# Editing a nanobody against VirB7

The starting design was a nanobody modelled against VirB7, a putative lipoprotein of a bacterial type IV secretion system. All the structures and binding outcomes here came from computation, and none from experiment.

Target: MKKILMYLVATIALAGCATRQISADQAQPVPTDRVFAFNTAGDGASGQLVVTRDVGAVGGACPLALYIDGTLAAHLRRGESVTLTVPAGSRIVSASFAGKGLCKWGDESAHRREISHMVTAGNKTSIRLALAHDGLIQVSPTAF

Starting nanobody: EVQLVESGGGLVQAGGSLRLSCVASGIDISGKLMAWYRQPPGNERDWVATIASSLLYYADSVKGRFTVSRDNAKNTLYLQMNSLEPEDTATYYCWDFAGDIWGQGTLVTVSS

The two are predicted to dock like this:
């Protein structure tokens, strides 16, 4: 029992993300026709939010839709990064599968993942998007 | 090499049932997102059902009539189709989300 549990814990930890993180410098920029909001500063204090999607084969046919406070900001394919100008304060950063048919299954809320993230005026912060083999999207802050 | 092979299609009368199988080789499907799609004659490929870990999702047109499941020991995905209607006539495909791999399909024909 303990030996089996130890092996399961180790494999679960290693299999948490099936994709691999890259830095924004190594990523390709999201083309402008797939950036829908937050590409220019509005009124008031703002900061930069850099969102980078992992590389790897898993889920490669499926773009991810990125939302800031419920507003669609961009579609990211694997290995892409986007820099957004976002109002300062606590923002809800969420991601789901984008597109119609092939990559959009059932209730979209079942696949959406989100976090609360602090955007500091005049600063740059970074978010990682990752995928698991079971279609789980992970949204997390990152130093890269 | 990863392969998905569907089987179990055929001609069935409306109201009947069929069970489709998708045998996977070169990949372990346990816990992975797998799906069934169908392509009616002359139409685009439509989503039917998805299994993700233990969660099940269905297109509105098949809810209550179709059941997706898998047998991890046989590395096989199933689609149980009950109360078949002529509109269910299509080639049915299984799909591996992670690798973007499709089977070759199995034809289901539902007659009036």
């Amino acid at each position: 029992m303990k030996k089996i549990l130890m092996y399961l814990v180790a494999t679960i930890a290693l299999a948490g993300c099936a994709t691999r993180q890259i830095s924004a410098d190594q990523a390709q920029p999201v083309p402008t026709d797939r950036v829908f909001a937050f590409n220019t500063a509005g009124d008031g204090a703002s900061g930069q939010l850099v969102v980078t999607r992992d590389v790897g084969a898993v889920g490669g046919a499926c773009p991810l839709a990125l939302y800031i406070d419920g507003t669609l900001a961009a579609h990211l394919r694997r290995g892409e990064s986007v820099t957004l100008t976002v109002p300062a304060g606590s923002r809800i950063v969420s991601a789901s599968f984008a597109g119609k048919g092939l990559c959009k299954w059932g209730d979209e809320s079942a696949h959406r993942r989100e976090i609360s993230h602090m955007v500091t005026a005049g600063n740059k912060t970074s978010i990682r998007l990752a995928l698991a083999h079971d279609g789980l999207i992970q949204v997390s802050p990152t130093a890269f | 090499e990863v392969q998905l092979v569907e089987s179990g299609g055929g001609l069935v009368q409306a109201g009947g049932s069929l069970r489709l199988s998708c045998v996977a080789s070169g990949i372990d499907i346990s816990g992975k997102l797998m799906a069934w799609y169908r392509q009616p004659p002359g139409n685009e490929r439509d989503w039917v059902a998805t299994i993700a870990s233990s969660l099940l999702y269905y297109a509105d047109s098949v809810k209550g009539r179709f059941t997706v499941s898998r047998d991890n020991a046989k590395n096989t995905l199933y689609l149980q189709m009950n109360s078949l209607e002529p509109e269910d006539t299509a080639t049915y495909y299984c799909w591996d989300f992670a690798g973007d791999i499709w089977g070759q399909g199995t034809l289901v024909t539902v007659s009036s």

Residues are numbered sequentially along each chain, without an antibody numbering scheme.

The nanobody sat mostly against target loops. Its CDR3 residue F97 lay among the target's G59, C62, W105, G135 and a phenylalanine also numbered 97. The binder's L33, W47 and W95 also met target W105, while framework Y37 hydrogen-bonded to that tryptophan and to the backbone of target L102. The backbones of binder L33 and A98 formed hydrogen bonds with those of target H133 and G59, respectively.

Each mutant was made from the best design so far, the incumbent, and judged against it.

## F97S

The first mutant put serine in place of the binder's F97, the CDR3 ring lying between target G59, C62, F97, W105 and G135. It was far inferior by the score, and no reliable pose emerged. A small polar side chain probably left this largely nonpolar pocket unfilled.

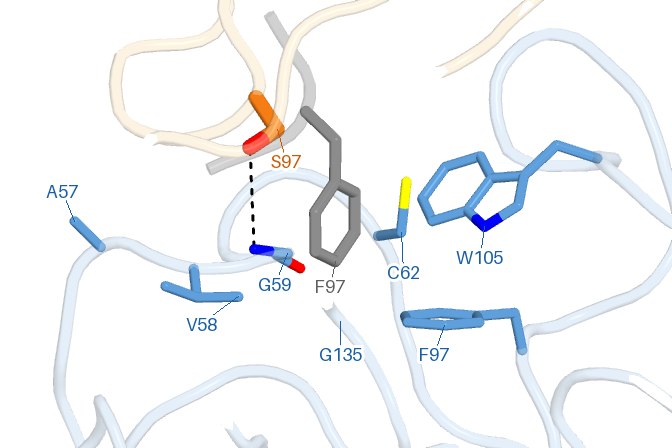
F97S is shown near target G59, C62, F97 and W105, with the old side chain gray, the new one orange and target residues blue. Here and below, any dashes link polar atoms that lie close in one sampled model; the description keeps to bonds found in a majority of the models.

## T50N

In CDR2, the binder's T50, which only grazed target W105, became asparagine. The modelled interaction got stronger, and this mutant became the incumbent. N50 brushed target W105 and H111, while binder W47 lost its contact with target G106. Such light contacts did not really explain the gain.

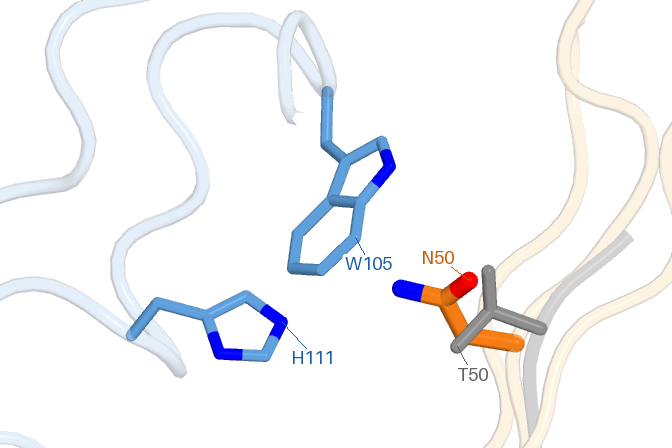
T50N is shown with target W105 and H111.

## A98V

The binder's A98, in CDR3, rested against target V58 and H133. With valine there, the modelled interaction became much weaker, and the nanobody could not be placed with confidence. A branched side chain may have been hard to accommodate in the loop as it then stood.

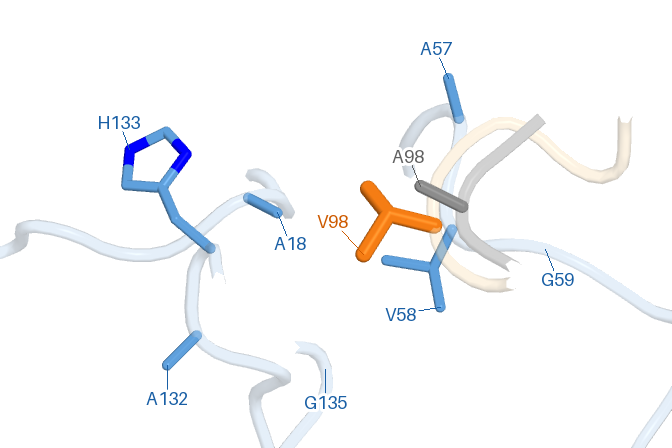
A98V is shown near target V58, G59 and H133.

## L33K/Y57D

Here charges replaced CDR1's L33, which lay against target W105 and D134, and CDR2's Y57, which met target A110 and H111. The mutant proved far inferior by the score and had no dependable pose. Burying either charge could have been costly, but their effects could not be separated.

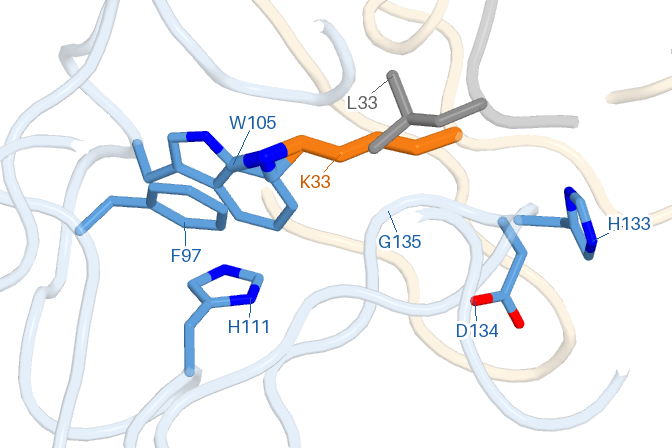
L33K is shown near target W105, H133 and D134.

## K32N/Y57L/F97D/A98T

This mutant altered the binder's K32, against target H133; Y57, against target A110 and H111; F97, in the pocket, which now included target L131; and A98, against target V58 and H133. The modelled interaction weakened sharply, leaving no trustworthy pose. Aspartate in a nonpolar pocket was a plausible cause, though any of the edits could have contributed.

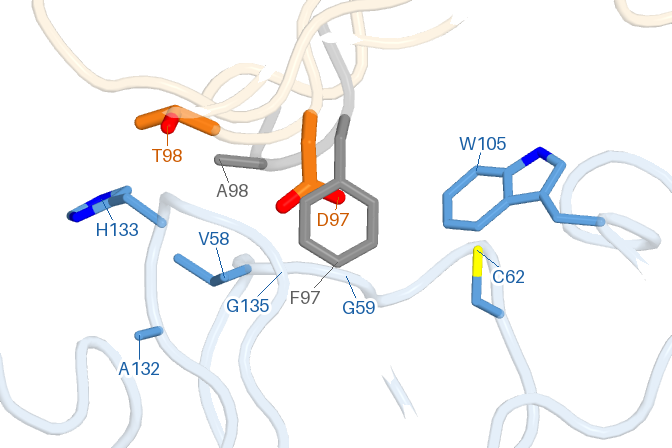
F97D and A98T are shown near target V58, G59, W105 and H133, with the mutant laid onto the earlier design's pose.

## F97L

Leucine alone next replaced the binder's F97, in its pocket beside target F97 and W105. By the score, the result was far inferior, with no convincing placement. Being hydrophobic was apparently insufficient: the pocket seemed to need the size or flat face of the ring.

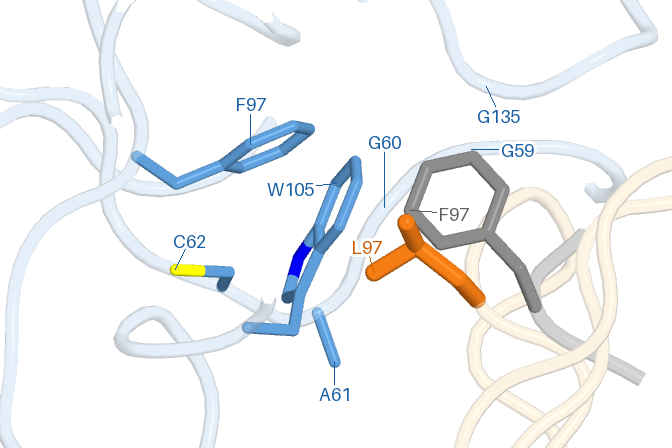
F97L is shown near target G59, C62, F97 and W105.

## W95F/F97Y

Both of these CDR3 edits exchanged one aromatic residue for another. The binder's W95 had leaned on target L102 and W105, while its F97 filled the pocket. The modelled interaction got much weaker, and the pose was uncertain. The smaller ring at 95 may have covered too little, or the hydroxyl at 97 may have lacked room or a partner.

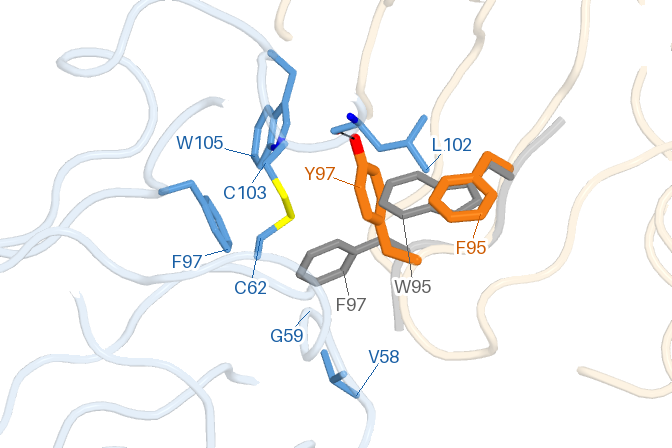
W95F and F97Y are shown near target C62, F97, L102 and W105.

## L33M/N50G/Y57F/F97M

Methionines replaced the binder's L33, against target W105 and D134, and its pocket residue F97. Binder N50, brushing target W105 and H111, became glycine, and Y57, against target A110 and H111, lost its hydroxyl. This combination was far inferior by the score and gave no reliable pose. That fitted a need for the ring at 97, without isolating it.

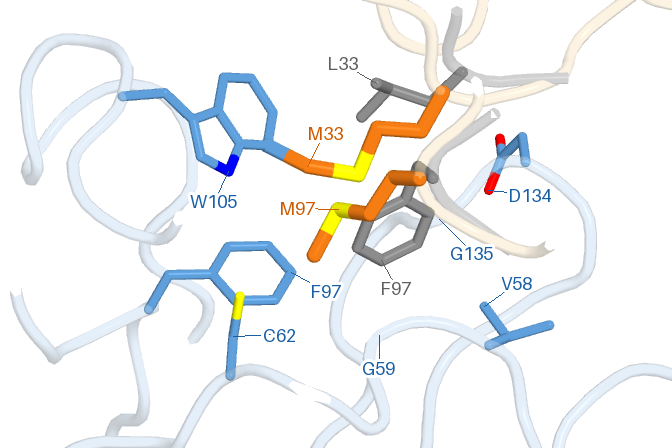
L33M and F97M are shown near target F97, W105 and D134.

## L55R

The binder's L55, in CDR2, made only glancing contact with target A110 before it was changed to arginine. The mutant was superior by the score and took over as incumbent, keeping N50. R55 formed a salt bridge with target D134 and a hydrogen bond to its backbone. The long, positive side chain probably turned an underused position into a partner for that acid.

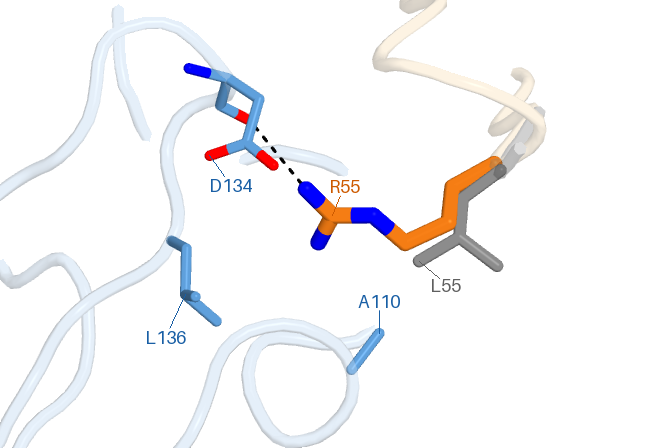
L55R is shown with target A110, D134 and L136.

## N50R/A52R/F97L/D100P

Arginines replaced the binder's N50, by now resting on target W105, and A52, against target D134. In CDR3, the pocket's F97 became leucine, and D100, grazing target A61, became proline. The modelled interaction was much weaker, with no credible pose. F97L had done similar damage alone, so little could be learned about the other edits.

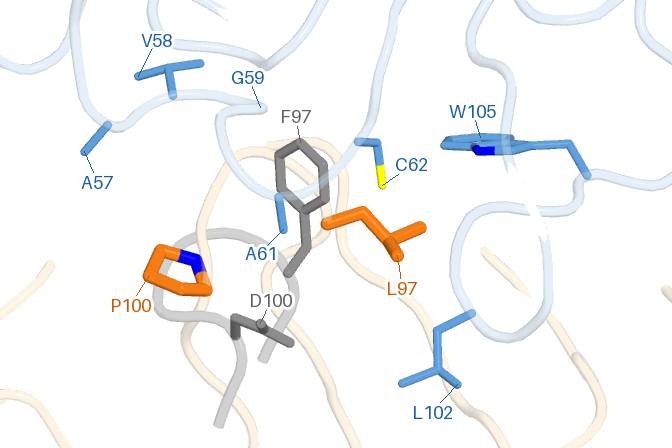
F97L and D100P are shown near target G59, A61, C62 and W105.

## R55D

This edit reversed the charge of the binder's R55, the partner of target D134. The mutant was inferior by the score. D55 made no steady target contact, and binder A52 and Y57 lost touch with target D134 and H111, respectively. A short acid could not replace the salt bridge and may have been repelled, supporting the case for positive charge here.

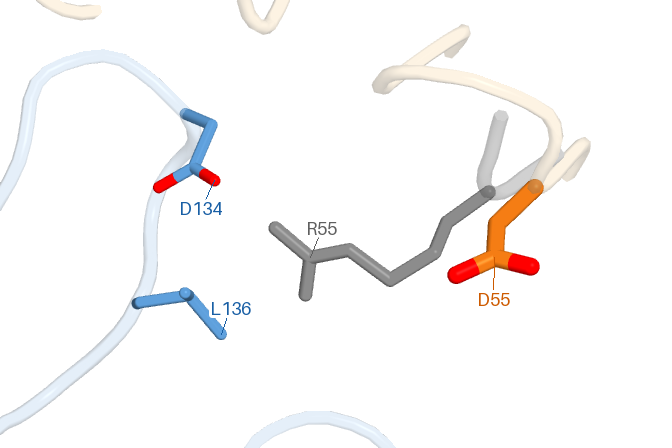
R55D is shown with target D134 and L136.

## G31H/K32W/A98V/D100N

In CDR1, the binder's G31 grazed target D134 and K32 lay against target H133. In CDR3, A98 met target V58 and H133, and D100 grazed target A61. With all four replaced, the modelled interaction strengthened, and the edits passed into a new incumbent.

W32 and V98 both rested on target H133, H31 brushed target D134, and N100 brushed target A61 and L102. Binder F97 gained contact with target V58. Tryptophan may have offered the histidine a broader surface, but no edit could be credited individually. A98V had been very damaging alone in an earlier incumbent, so its effect apparently depended on its surroundings.

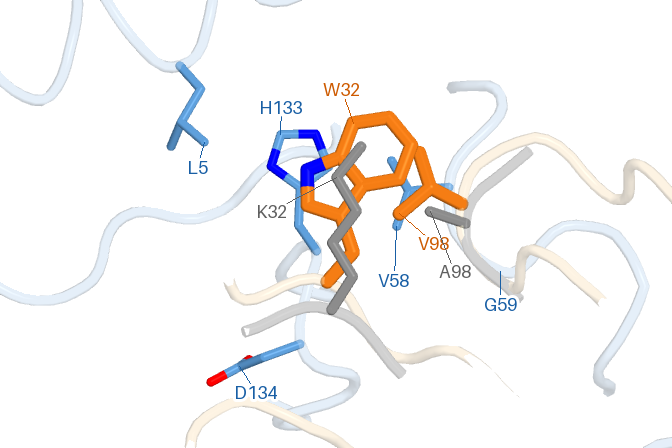
A98V and K32W are shown near target V58, G59 and H133.

## F97W/V98S

Tryptophan replaced the binder's F97, which filled the pocket and now shared a backbone hydrogen bond with target G59. Serine replaced V98, against target H133. The modelled interaction weakened greatly.

W97 stayed in the pocket but lost target C62 and the backbone bond, while S98 hydrogen-bonded to target H133. Elsewhere, binder Y37 lost its bond to target W105, and target D134 lost both its contact with A52 and its salt bridge with R55. The larger ring may have shifted the whole interface, although the serine could have shared the blame.

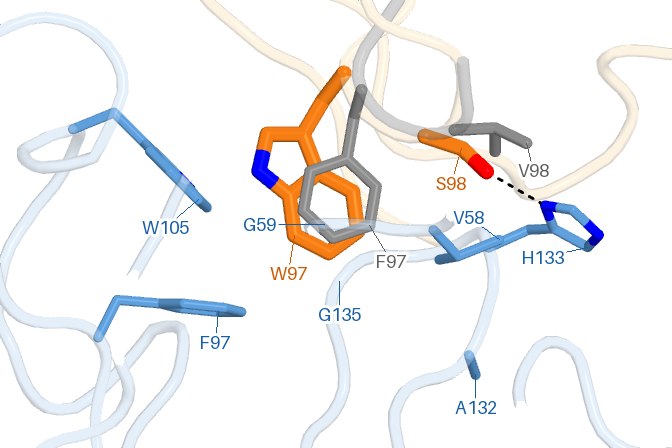
F97W and V98S are shown near target G59, F97, W105 and H133.

## L33Q/R55G/Y57V/F97W

This mutant changed the binder's L33, against target W105 and D134; R55, paired with target D134 and touching L136; Y57, against target H111; and F97 in the pocket. It came out far inferior by the score, without a dependable pose. Disturbing so many contacts, including the salt bridge, probably left too little to hold it in place.

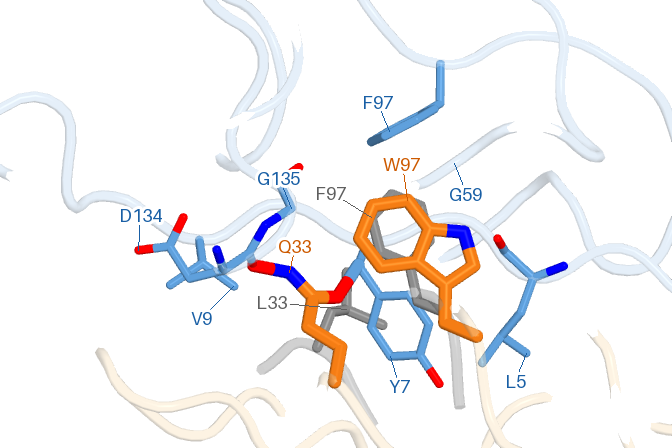
L33Q and F97W are shown near target G59, F97 and D134.

## V98M

Methionine was tried in place of the binder's V98, which rested on target H133. The modelled interaction got far weaker, and no pose could be trusted. The longer side chain may have crowded this spot next to the pocket.

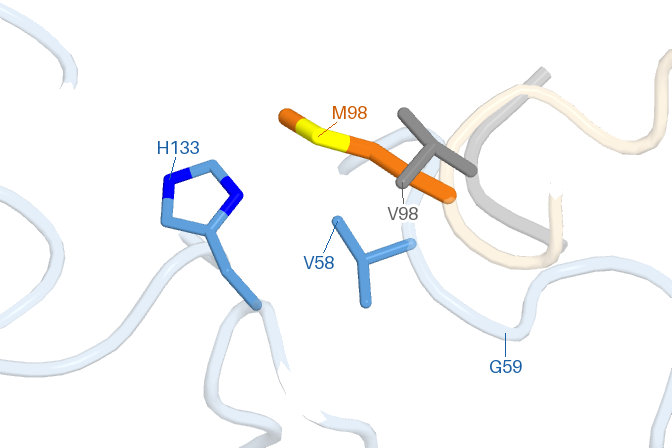
V98M is shown with target V58, G59 and H133.

## D28N/S53G

The binder's D28, in CDR1, had no steady target contact, and S53, in CDR2, only grazed target D134. Changing them to asparagine and glycine gave a mutant superior by the score, which became the incumbent. N28 remained clear of the target, G53 still grazed D134, and binder A52 lost its contact with that residue. The contacts did not explain the gain; reduced negative charge or a freer CDR2 backbone might have helped.

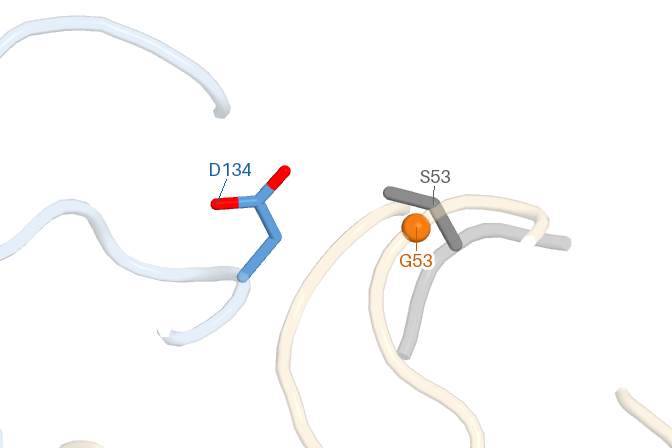
S53G is shown with target D134.

## S30E

Glutamate replaced the binder's S30, a CDR1 residue without steady target contact. The modelled interaction was essentially unchanged, and the incumbent stayed. E30 also made no lasting contact, which probably explained the indifference.

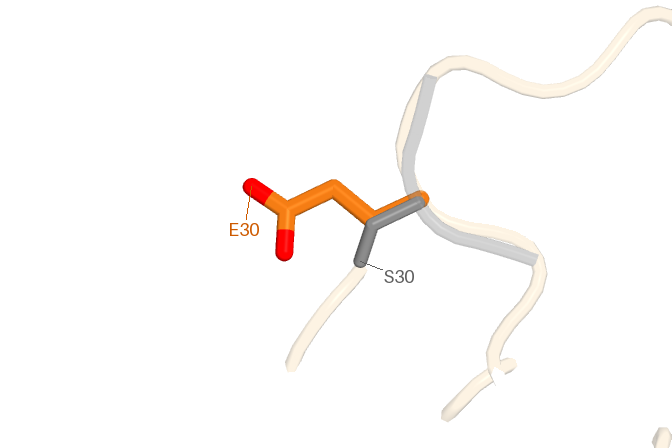
S30E is shown, with no target residue close enough to be drawn.

## The final design and what VirB7 wants

The best design carried D28N/G31H/K32W/T50N/S53G/L55R/A98V/D100N. It was far superior to the start by the score, and its interface was predicted with confidence.

Final nanobody: EVQLVESGGGLVQAGGSLRLSCVASGINISHWLMAWYRQPPGNERDWVANIAGSRLYYADSVKGRFTVSRDNAKNTLYLQMNSLEPEDTATYYCWDFVGNIWGQGTLVTVSS

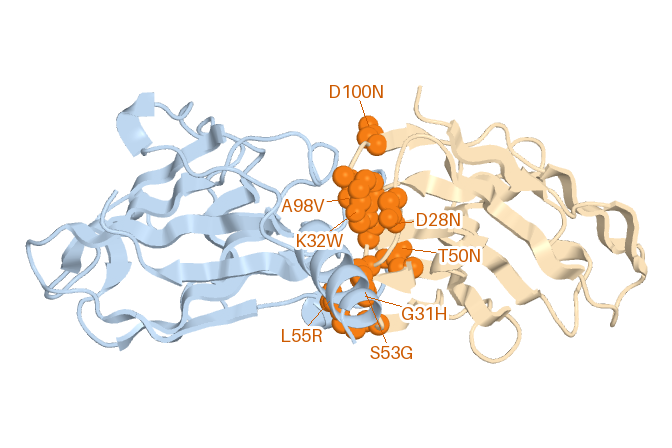
The whole final complex is shown, with the target pale blue, the binder pale orange and side chains that differ from the start as orange spheres.

Above all, the predictions favored phenylalanine at binder position 97, in the pocket lined by target V58, G59, C62, F97, W105, L131 and G135. Every mutant that replaced it fared far worse, although only serine and leucine were tested alone.

Around target W105 and L102, the favored designs kept the binder's hydrophobic and aromatic side chains, L33, Y37, W47, W95 and W102, with Y57 against target A110 and H111. None of these was changed in isolation, so their individual importance remained uncertain.

The predictions also favored arginine at binder 55, facing target D134, and asparagine over threonine at 50. Target H133 was met by W32 and a compact residue at 98, alanine or, in the right surroundings, valine. The modelled results argued against an acid at 55, a long side chain at 98 and, most consistently, any loss of the phenylalanine at 97.